# An antibody against the helix and strand edge of a DUF1652 protein

An arginine sits at the heart of this site, on a short helical turn beside a lysine. On one side lies a longer helix whose face is rich in alanine, and on the other a strand edge and an acidic loop. The surface belongs to a DUF1652 domain-containing protein from Pseudomonas, and the binder is an antibody Fv.

Target sequence: MTVNTYQAAEEAVKTLEKSFAPLRCVAEVWDYGERIRFRIFDGDDEPLLTVEEIVRKRFSQPAELQAVISTARARLRELGNVLDERSD

Starting antibody: VH: EVQLVESGGGLVQPGGSLRLSCAASGFTLSDHRMHWVRQAPGKGLEWVASIFADLGITSYADSVKGRFTISADTSKNTAYLQMNSLRAEDTAVYYCARDSLDLNPYDLLPYWGQGTLVTVSS VL: DIQMTQSPSSLSASVGDRVTITCRASQSIYKSLAWYQQKPGKAPKLLIYSVYTLASGVPSRFSGSRSGTDFTLTISSLQPEDFATYYCQQSYDDPETFGQGTKVEIK

A model of the two together, with the target as the first chain:
């Protein structure tokens, strides 16, 4: 029934890794494609924010993924970071 | 420092209307998914509605769809639940709650208000 | 909708007892299971998320486990402040749903 368990997750990883410039973001798929986690680092490669899991209902729908990104960006700004403007 | 304060509960007749407010402090409400969860007297918890105001995303439980409307006023940092066509089974304590990004965005509710009682009775 | 069925609906226990509460999901929810504690007149408090992980400030006497679609909350040595109602919650699919609750009362 699942057409491609990993396709939506892999697309979400690509989107997440572009979403926090100039900060570095590393995202990975786990739990057989049902979950993603990502971590954002400062310029000294110290972790600033870790989102330990995002489930399929949140990463497989573009609007839901953008909501996660918006919340993470807000959190990073609260921590004192300056982020590049989003084009989308 | 995150605080959520509900207000607007009270006694209302069946078929009536009531608007609940959830005043938020310690964070920018529009950056988070906000929820209403209700609890009928002596009963368990039932999710009612959610809003992510920054992107205009709303969702409702089937039991309230078409009768309740969730909204937000970002200038007041406040979420609202407009309840129309109220029924006796809508009698409950209504809680507002906020997600947490670092635990599992939008899926967990670590922050709750104190609740406001809505009684629908003749 | 995914139904969450808790058992027992209530139990009586003494301070120091080991208490076990079970929650069964009507379909697979993977690890998207949380536990909440609620005391009378208060809002629920998040205890455990992702089956096993204690929320900040939650004592280590609380733990969670999973076998398929059966999930368990354990309190290893019940304390006076643990008398409350406990709810499980699935967050795998919308709408998010709660179990009906398990009331833990003093014997």
């Amino acid at each position: 029934m699942t057409v491609n368990t990993y396709q939506a997750a892999e697309e979400a990883v690509k989107t997440l890794e572009k979403s926090f410039a100039p900060l570095r973001c590393v995202a990975e798929v786990w739990d057989y494609g049902e979950r993603i986690r990502f971590r954002i680092f400062d310029g000294d490669d110290e972790p600033l924010l870790t989102v330990e899991e995002i489930v399929r209902k949140r990463f497989s729908q573009p609007a839901e993924l953008q909501a996660v990104i918006s919340t993470a960006r807000a959190r990073l700004r609260e921590l004192g970071n300056v982020l590049d403007e989003r084009s989308d | 420092e995150v605080q959520l304060v509900e207000s607007g509960g009270g006694l209302v007749q069946p078929g009536g209307s009531l608007r609940l407010s959830c005043a938020a402090s310690g964070f920018t409400l529009s950056d988070h998914r906000m929820h209403w969860v209700r609890q009928a007297p002596g009963k368990g918890l039932e999710w009612v509605a959610s809003i992510f105001a920054d992107l205009g995303i709303t969702s409702y439980a089937d039991s309230v769809k078409g009768r309740f409307t969730i909204s937000a006023d970002t200038s007041k940092n406040t979420a609202y639940l407009q309840m129309n066509s109220l029924r006796a089974e809508d009698t409950a304590v209504y809680y507002c709650a906020r997600d947490s990004l670092d635990l599992n965005p939008y899926d967990l509710l670590p922050y709750w208000g104190q609740g406001t009682l809505v009684t629908v009775s003749s | 909708d995914i139904q969450m069925t808790q058992s027992p609906s209530s139990l009586s226990a003494s301070v120091g007892d080991r208490v076990t509460i079970t929650c069964r999901a009507s379909q697979s929810i993977y690890k998207s299971l949380a536990w909440y504690q609620q005391k009378p007149g208060k809002a629920p408090k998040l205890l455990i998320y992702s089956v096993y992980t204690l929320a900040s400030g939650v004592p280590s006497r609380f733990s969670g486990s999973r076998s398929g679609t059966d999930f368990t909350l354990t309190i290893s040595s019940l304390q006076p402040e643990d008398f409350a109602t406990y709810y499980c919650q699935q967050s795998y699919d919308d709408p998010e749903t709660f179990g009906q609750g398990t009331k833990v009362e003093i014997k």

Nothing here comes from an assay: every structure and every outcome is a computed prediction. Residues are numbered sequentially along each chain, without an antibody numbering scheme. Each design is compared with its parent, the best sequence up to that point.

In the starting model, heavy-chain Phe52, Leu55 and Ile57 lie along the target's long helix, while heavy-chain Leu101 and Tyr106 reach between that helix and the strand. Acidic residues from both antibody chains surround target Lys57 and Arg58.

## The central loop and the rim

If heavy-chain D102L and P110A are tested together with light-chain S32Y, the design should come out behind the parent. Neither heavy-chain position holds a steady target contact, before or after. Light-chain Ser32, in CDR-L1, hydrogen-bonds to target Arg35, whereas tyrosine reaches target Glu53 and Val55 instead. Heavy-chain Leu101 meanwhile loses target Leu49, Val51 and Ala72. That loss of nonpolar contact may be the cost, but no single replacement can be blamed.

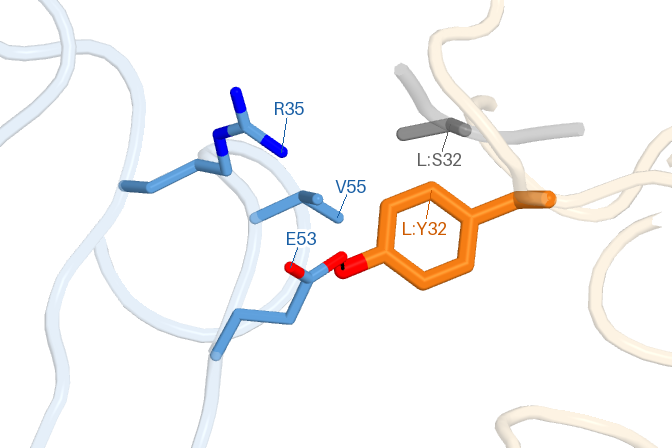
Light-chain S32Y with target Arg35, Glu53 and Val55, showing the old side chain in gray, the new one in orange and the target's residues in blue. Throughout, dashed lines are the polar contacts of just the one model drawn; only those that persist from model to model count as bonds in the text.

Looking at heavy-chain S100D, the predicted binding verdict is neutral. Neither serine nor aspartate at this CDR-H3 position engages the target steadily. Nearby, heavy-chain Tyr106 trades target Val68 for Glu53 and Val55, and other contacts lapse, with no evident net effect. The parent stays.

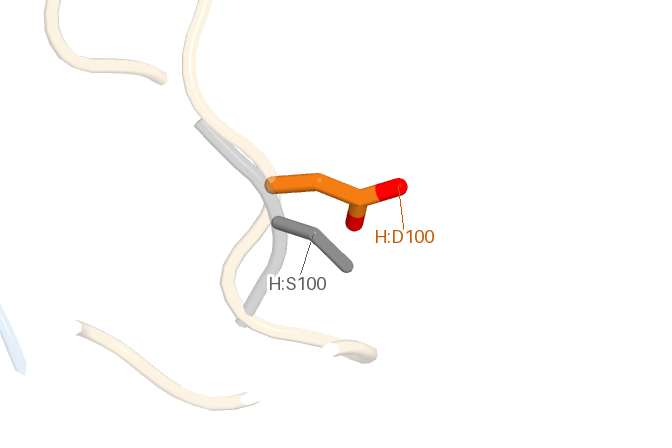
Heavy-chain S100D, with no target residue close enough to be drawn.

The interaction made by the light-chain Y92H variant is predicted to keep the parent's strength. Tyr92, in CDR-L3, hydrogen-bonds to target Glu34, while histidine only grazes target Lys57. Heavy-chain Asp54 gains a hydrogen bond to target Ser70. The Glu34 bond therefore looks expendable, and the design is not adopted.

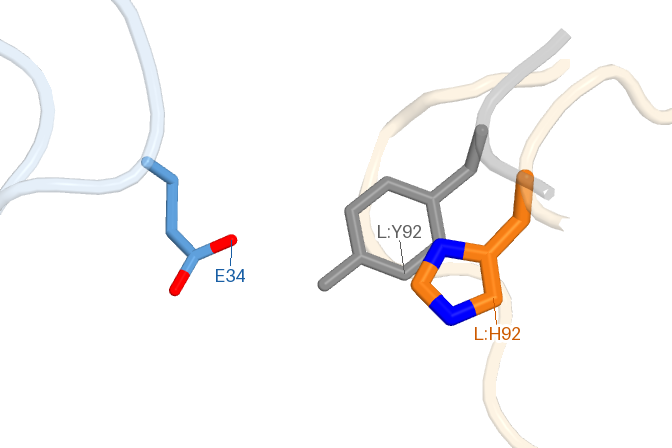
Light-chain Y92H with target Glu34.

If heavy-chain D31I and light-chain Y30L and E96P are made, predicted binding is comparable, so the parent again stays. Heavy-chain residue 31 hydrogen-bonds to target Thr71 through its backbone, which isoleucine does just as aspartate did, and it still touches target Ala74. Light-chain Leu30 preserves the tyrosine's contact with target Glu34. Light-chain Pro96 gives up a salt bridge to target Lys57, perhaps affordably because other acidic residues serve that lysine.

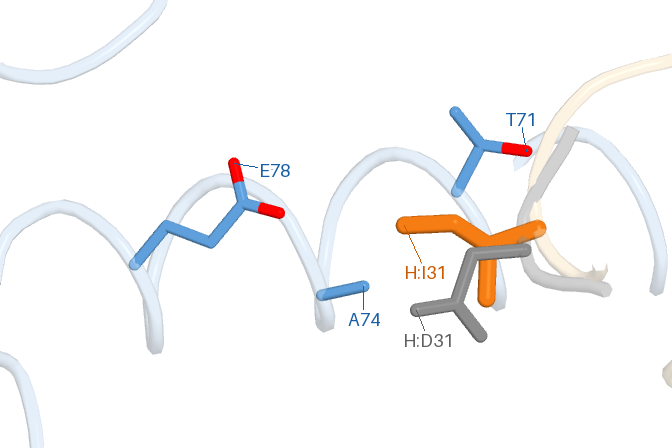
Heavy-chain D31I with target Thr71, Ala74 and Glu78.

Tested together, heavy-chain L103T and P110A and light-chain Y92T should come out ahead of the parent. The two CDR-H3 positions have no steady target contact in either form. Light-chain Thr92 drops the Glu34 bond and merely brushes target Arg35, Val55 and Lys57.

The gains appear elsewhere: heavy-chain His32 meets target Thr71, heavy-chain Ile57 meets target Glu64, and light-chain Tyr30 moves from target Glu34 to Trp30. Heavy-chain Asp107 loses its bridge to target Lys57. The loops may be settling differently, though the credit cannot be divided. All three replacements carry forward.

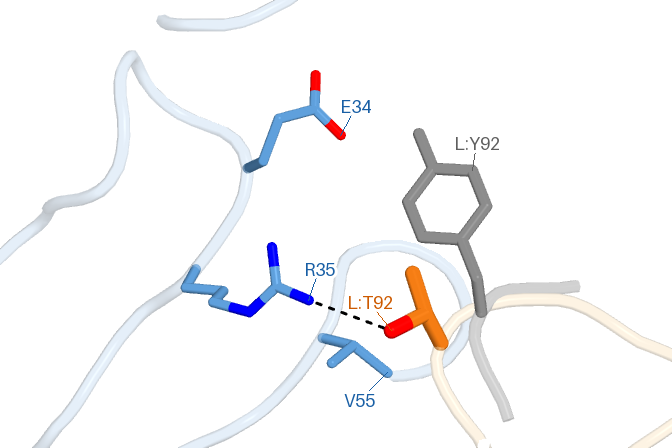
Light-chain Y92T with target Glu34, Arg35 and Val55.

For heavy-chain D102L on its own, the computed binding verdict is unfavorable. In this parent, Asp102 rests against target Arg75, a natural partner for a negative side chain. Leucine leaves the arginine and makes only glancing contact with target Thr50. Heavy-chain Asp107 regains its bridge to target Lys57, but that apparently does not compensate, and Asp102 stays.

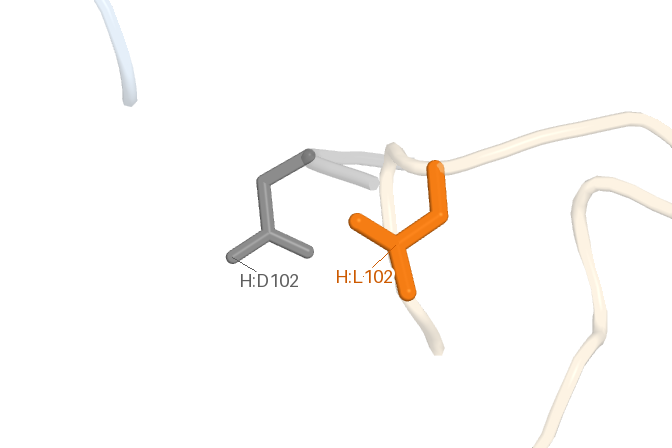
Heavy-chain D102L, with the old binder laid onto the new pose and no target residue close enough to be drawn.

## The helix face and the strand's far end

The variant combining heavy-chain F52H with light-chain Y52T is predicted to lose strength against the parent. Heavy-chain Phe52, in CDR-H2, covers target Ala67 and Ser70, but the smaller, more polar histidine keeps only Ala67. Heavy-chain His32 also comes away from target Thr71. Light-chain residue 52 has no steady contact either way, which casts suspicion on the histidine without isolating it. Both replacements are dropped.

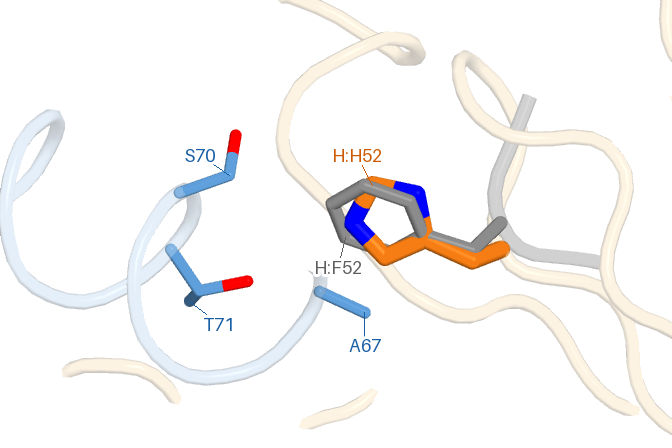
Heavy-chain F52H with target Ala67, Ser70 and Thr71.

If light-chain Y30N is made, binding is expected to be better. The tyrosine lies against target Trp30 and Arg35. Asparagine gives up the tryptophan, keeps the arginine and adds a hydrogen bond to target Asp31. Heavy-chain Asn104 also gains a hydrogen bond to the backbone of target Thr50. A compact amide that can donate to a carboxylate seems to suit this charged rim better than a large ring does. This design becomes the parent.

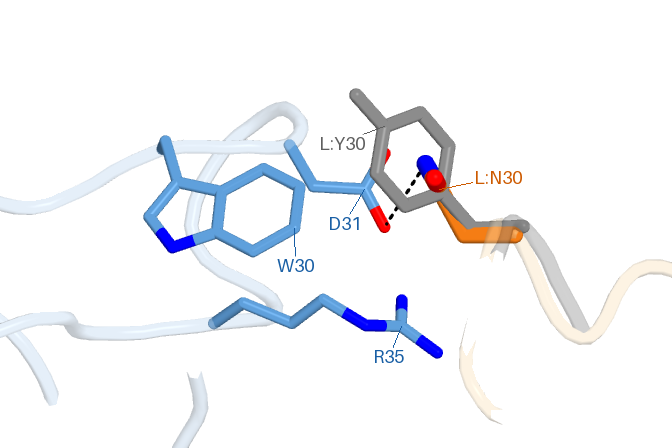
Light-chain Y30N with target Trp30, Asp31 and Arg35.

If heavy-chain F52H is tested alone, it should fall behind this parent. Histidine again holds target Ala67 but not Ser70, and heavy-chain His32 and Leu101 lose target Thr71 and Val51, respectively. This time the histidine alone is responsible. Small side chains leave the helix fairly flat here, and a broad nonpolar ring probably covers it better, so Phe52 stays.

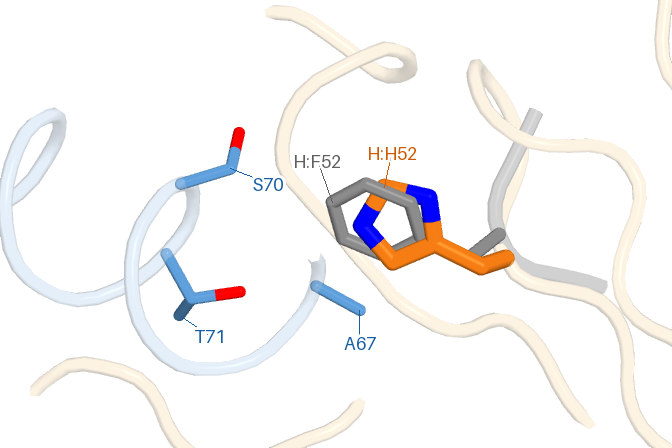
Heavy-chain F52H alone, with target Ala67, Ser70 and Thr71.

## Around target Arg58

Looking at heavy-chain R33E and L55F with light-chain D93W, the predicted binding verdict is strongly unfavorable. In the parent, heavy-chain Arg33 of CDR-H1 forms a salt bridge with target Glu64 but also sits against the like charge of target Arg58. Heavy-chain Leu55 touches target Gln66 and Ala67, and light-chain Asp93 skims target Lys57.

The variant cannot be placed on the target with confidence, so there are no new contacts to interpret. Glutamate might repel Glu64, or the larger rings might crowd the interface, but these are guesses. The design is set aside.

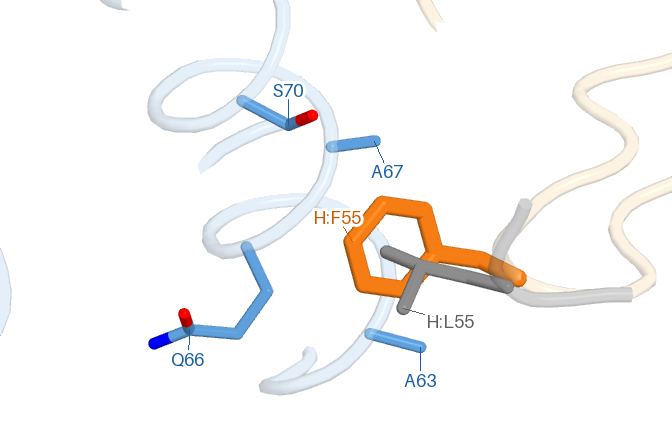
Heavy-chain L55F with target Ala63, Gln66, Ala67 and Ser70.

The interaction made by heavy-chain R33L with light-chain D94Y is predicted to be far weaker than the parent's. Heavy-chain Leu33 removes the like-charge pairing, but it loses the Glu64 bridge and scarcely reaches target Arg58 and Thr71. Light-chain Tyr94 still touches target Lys57 and hydrogen-bonds to Arg58, yet cannot reproduce the aspartate's salt bridge to the lysine. Each replacement gives up a charge pair, so either or both could explain the drop. Neither is kept.

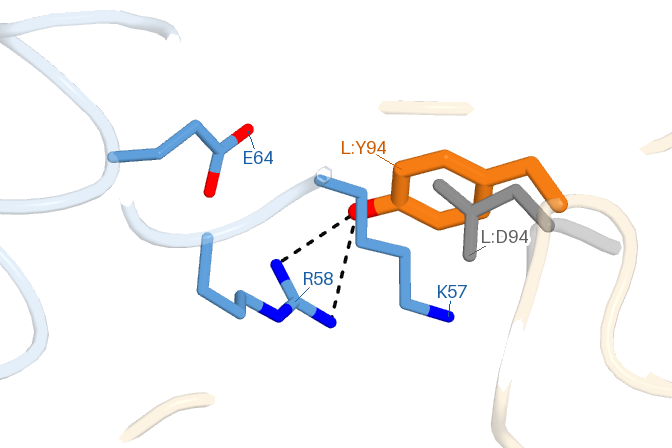
Light-chain D94Y with target Lys57, Arg58 and Glu64.

If heavy-chain R33F and S100D are made, predicted binding is better. Phe33 also gives up the Glu64 bridge, but it lies against both target Arg58 and Ala67, filling space that leucine hardly did. An aromatic face can sit comfortably beside an arginine's positive charge. Asp100 still has no steady target contact, while heavy-chain Tyr106 recovers hydrogen bonds to target Thr71 and the backbone of Ala67.

S100D was neutral on an earlier parent, which points toward the phenylalanine, although R33F is never tested alone. Both replacements carry forward.

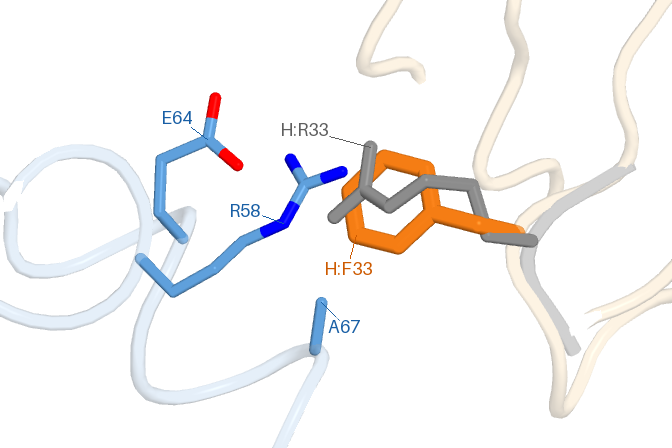
Heavy-chain R33F with target Arg58, Glu64 and Ala67.

## Along the helix, from Arg75 to Ala63

If heavy-chain D102L is tested on this parent, it should come out far behind. Asp102 now forms a full salt bridge with target Arg75. Leucine finds nonpolar contact with target Val51, Thr71, Ala72 and Arg75, but the pose shifts. Heavy-chain Phe33 slips from target Arg58 to Glu64, and heavy-chain His32 and Ile57 lose their holds on target Thr71 and Glu64. The aspartate seems to help keep the antibody in register, and it stays.

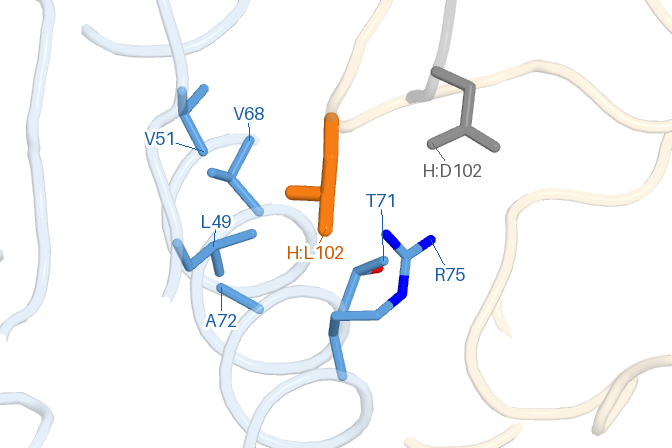
Heavy-chain D102L, with the old binder laid onto the new pose, beside target Leu49, Val51, Val68, Thr71, Ala72 and Arg75.

For heavy-chain L55A, the modelled binding verdict is unfavorable. Leu55, in CDR-H2, spans target Gln66 and Ala67, whereas alanine has only faint contact with target Ala63. Heavy-chain Tyr106 also loses target Arg58 and moves its hydrogen bond from the backbone of target Ala67 to that of Val68. A methyl group is probably too short to cover this stretch of helix, so leucine is retained.

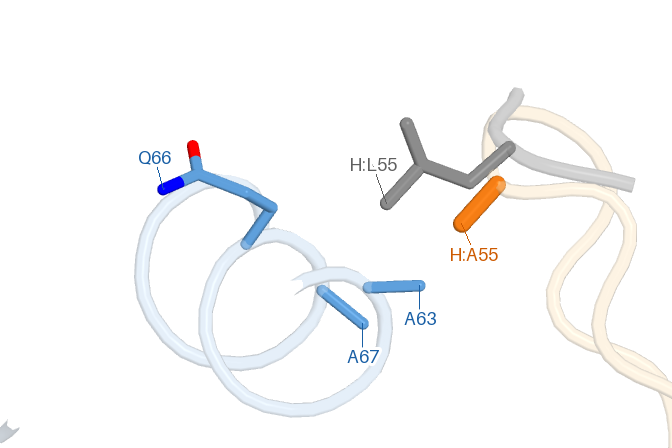
Heavy-chain L55A with target Ala63, Gln66 and Ala67.

The interaction made by heavy-chain F52H on this parent is predicted to lose a great deal of strength. Histidine once more keeps target Ala67 and loses Ser70, though here it adds a hydrogen bond to target Thr71. Heavy-chain Tyr106 loses its own bonds to that threonine and to the Ala67 backbone, along with its Arg58 contact. The new bond may come at the tyrosine's expense, compounding the poorer coverage of the helix. Phe52 stays.

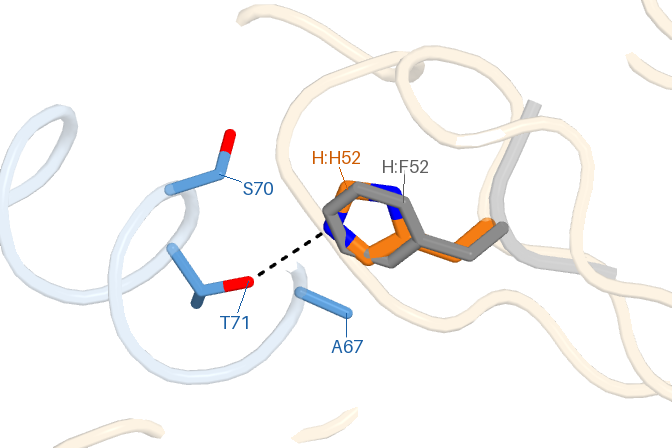
Heavy-chain F52H in the Phe33 parent, with target Ala67, Ser70 and Thr71.

## The assembled interface

The best design carries heavy-chain R33F, S100D, L103T and P110A, plus light-chain Y30N and Y92T. It is predicted to bind far better than the starting antibody, and its modelled interface is confident.

Final antibody: VH: EVQLVESGGGLVQPGGSLRLSCAASGFTLSDHFMHWVRQAPGKGLEWVASIFADLGITSYADSVKGRFTISADTSKNTAYLQMNSLRAEDTAVYYCARDDLDTNPYDLLAYWGQGTLVTVSS VL: DIQMTQSPSSLSASVGDRVTITCRASQSINKSLAWYQQKPGKAPKLLIYSVYTLASGVPSRFSGSRSGTDFTLTISSLQPEDFATYYCQQSTDDPETFGQGTKVEIK

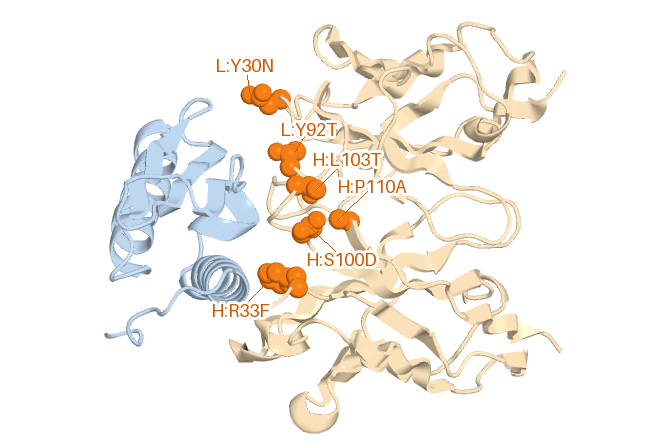
The whole final complex, with the target in pale blue, the binder in pale orange and the side chains that differ from the start as orange spheres.

The predictions favor nonpolar cover over the target's helix around Ala67, supplied by heavy-chain Phe52 and Leu55 and joined by Phe33, which also lies against target Arg58. Heavy-chain Leu101 and Tyr106 fill the space between helix and strand. Neither is replaced in any design, but Tyr106's hydrogen bonds to target Thr71 and the Ala67 backbone are present in the best model.

Around that core, the models favor acidic partners for the target's basic residues: heavy-chain Asp102 for Arg75, heavy-chain Asp107 for Arg58, and light-chain Asp94 for Lys57, where light-chain Glu96 seems more dispensable. Small polar residues at light-chain 30, 32 and 92 suit the rim near target Asp31 and Arg35.

The clearest things to avoid, by these predictions, are histidine at heavy-chain 52, alanine at heavy-chain 55 and leucine at heavy-chain 102. Glutamate or leucine at heavy-chain 33 and tyrosine at light-chain 32 or 94 also call for caution, though they fare poorly only in combination with other replacements and are never tested alone.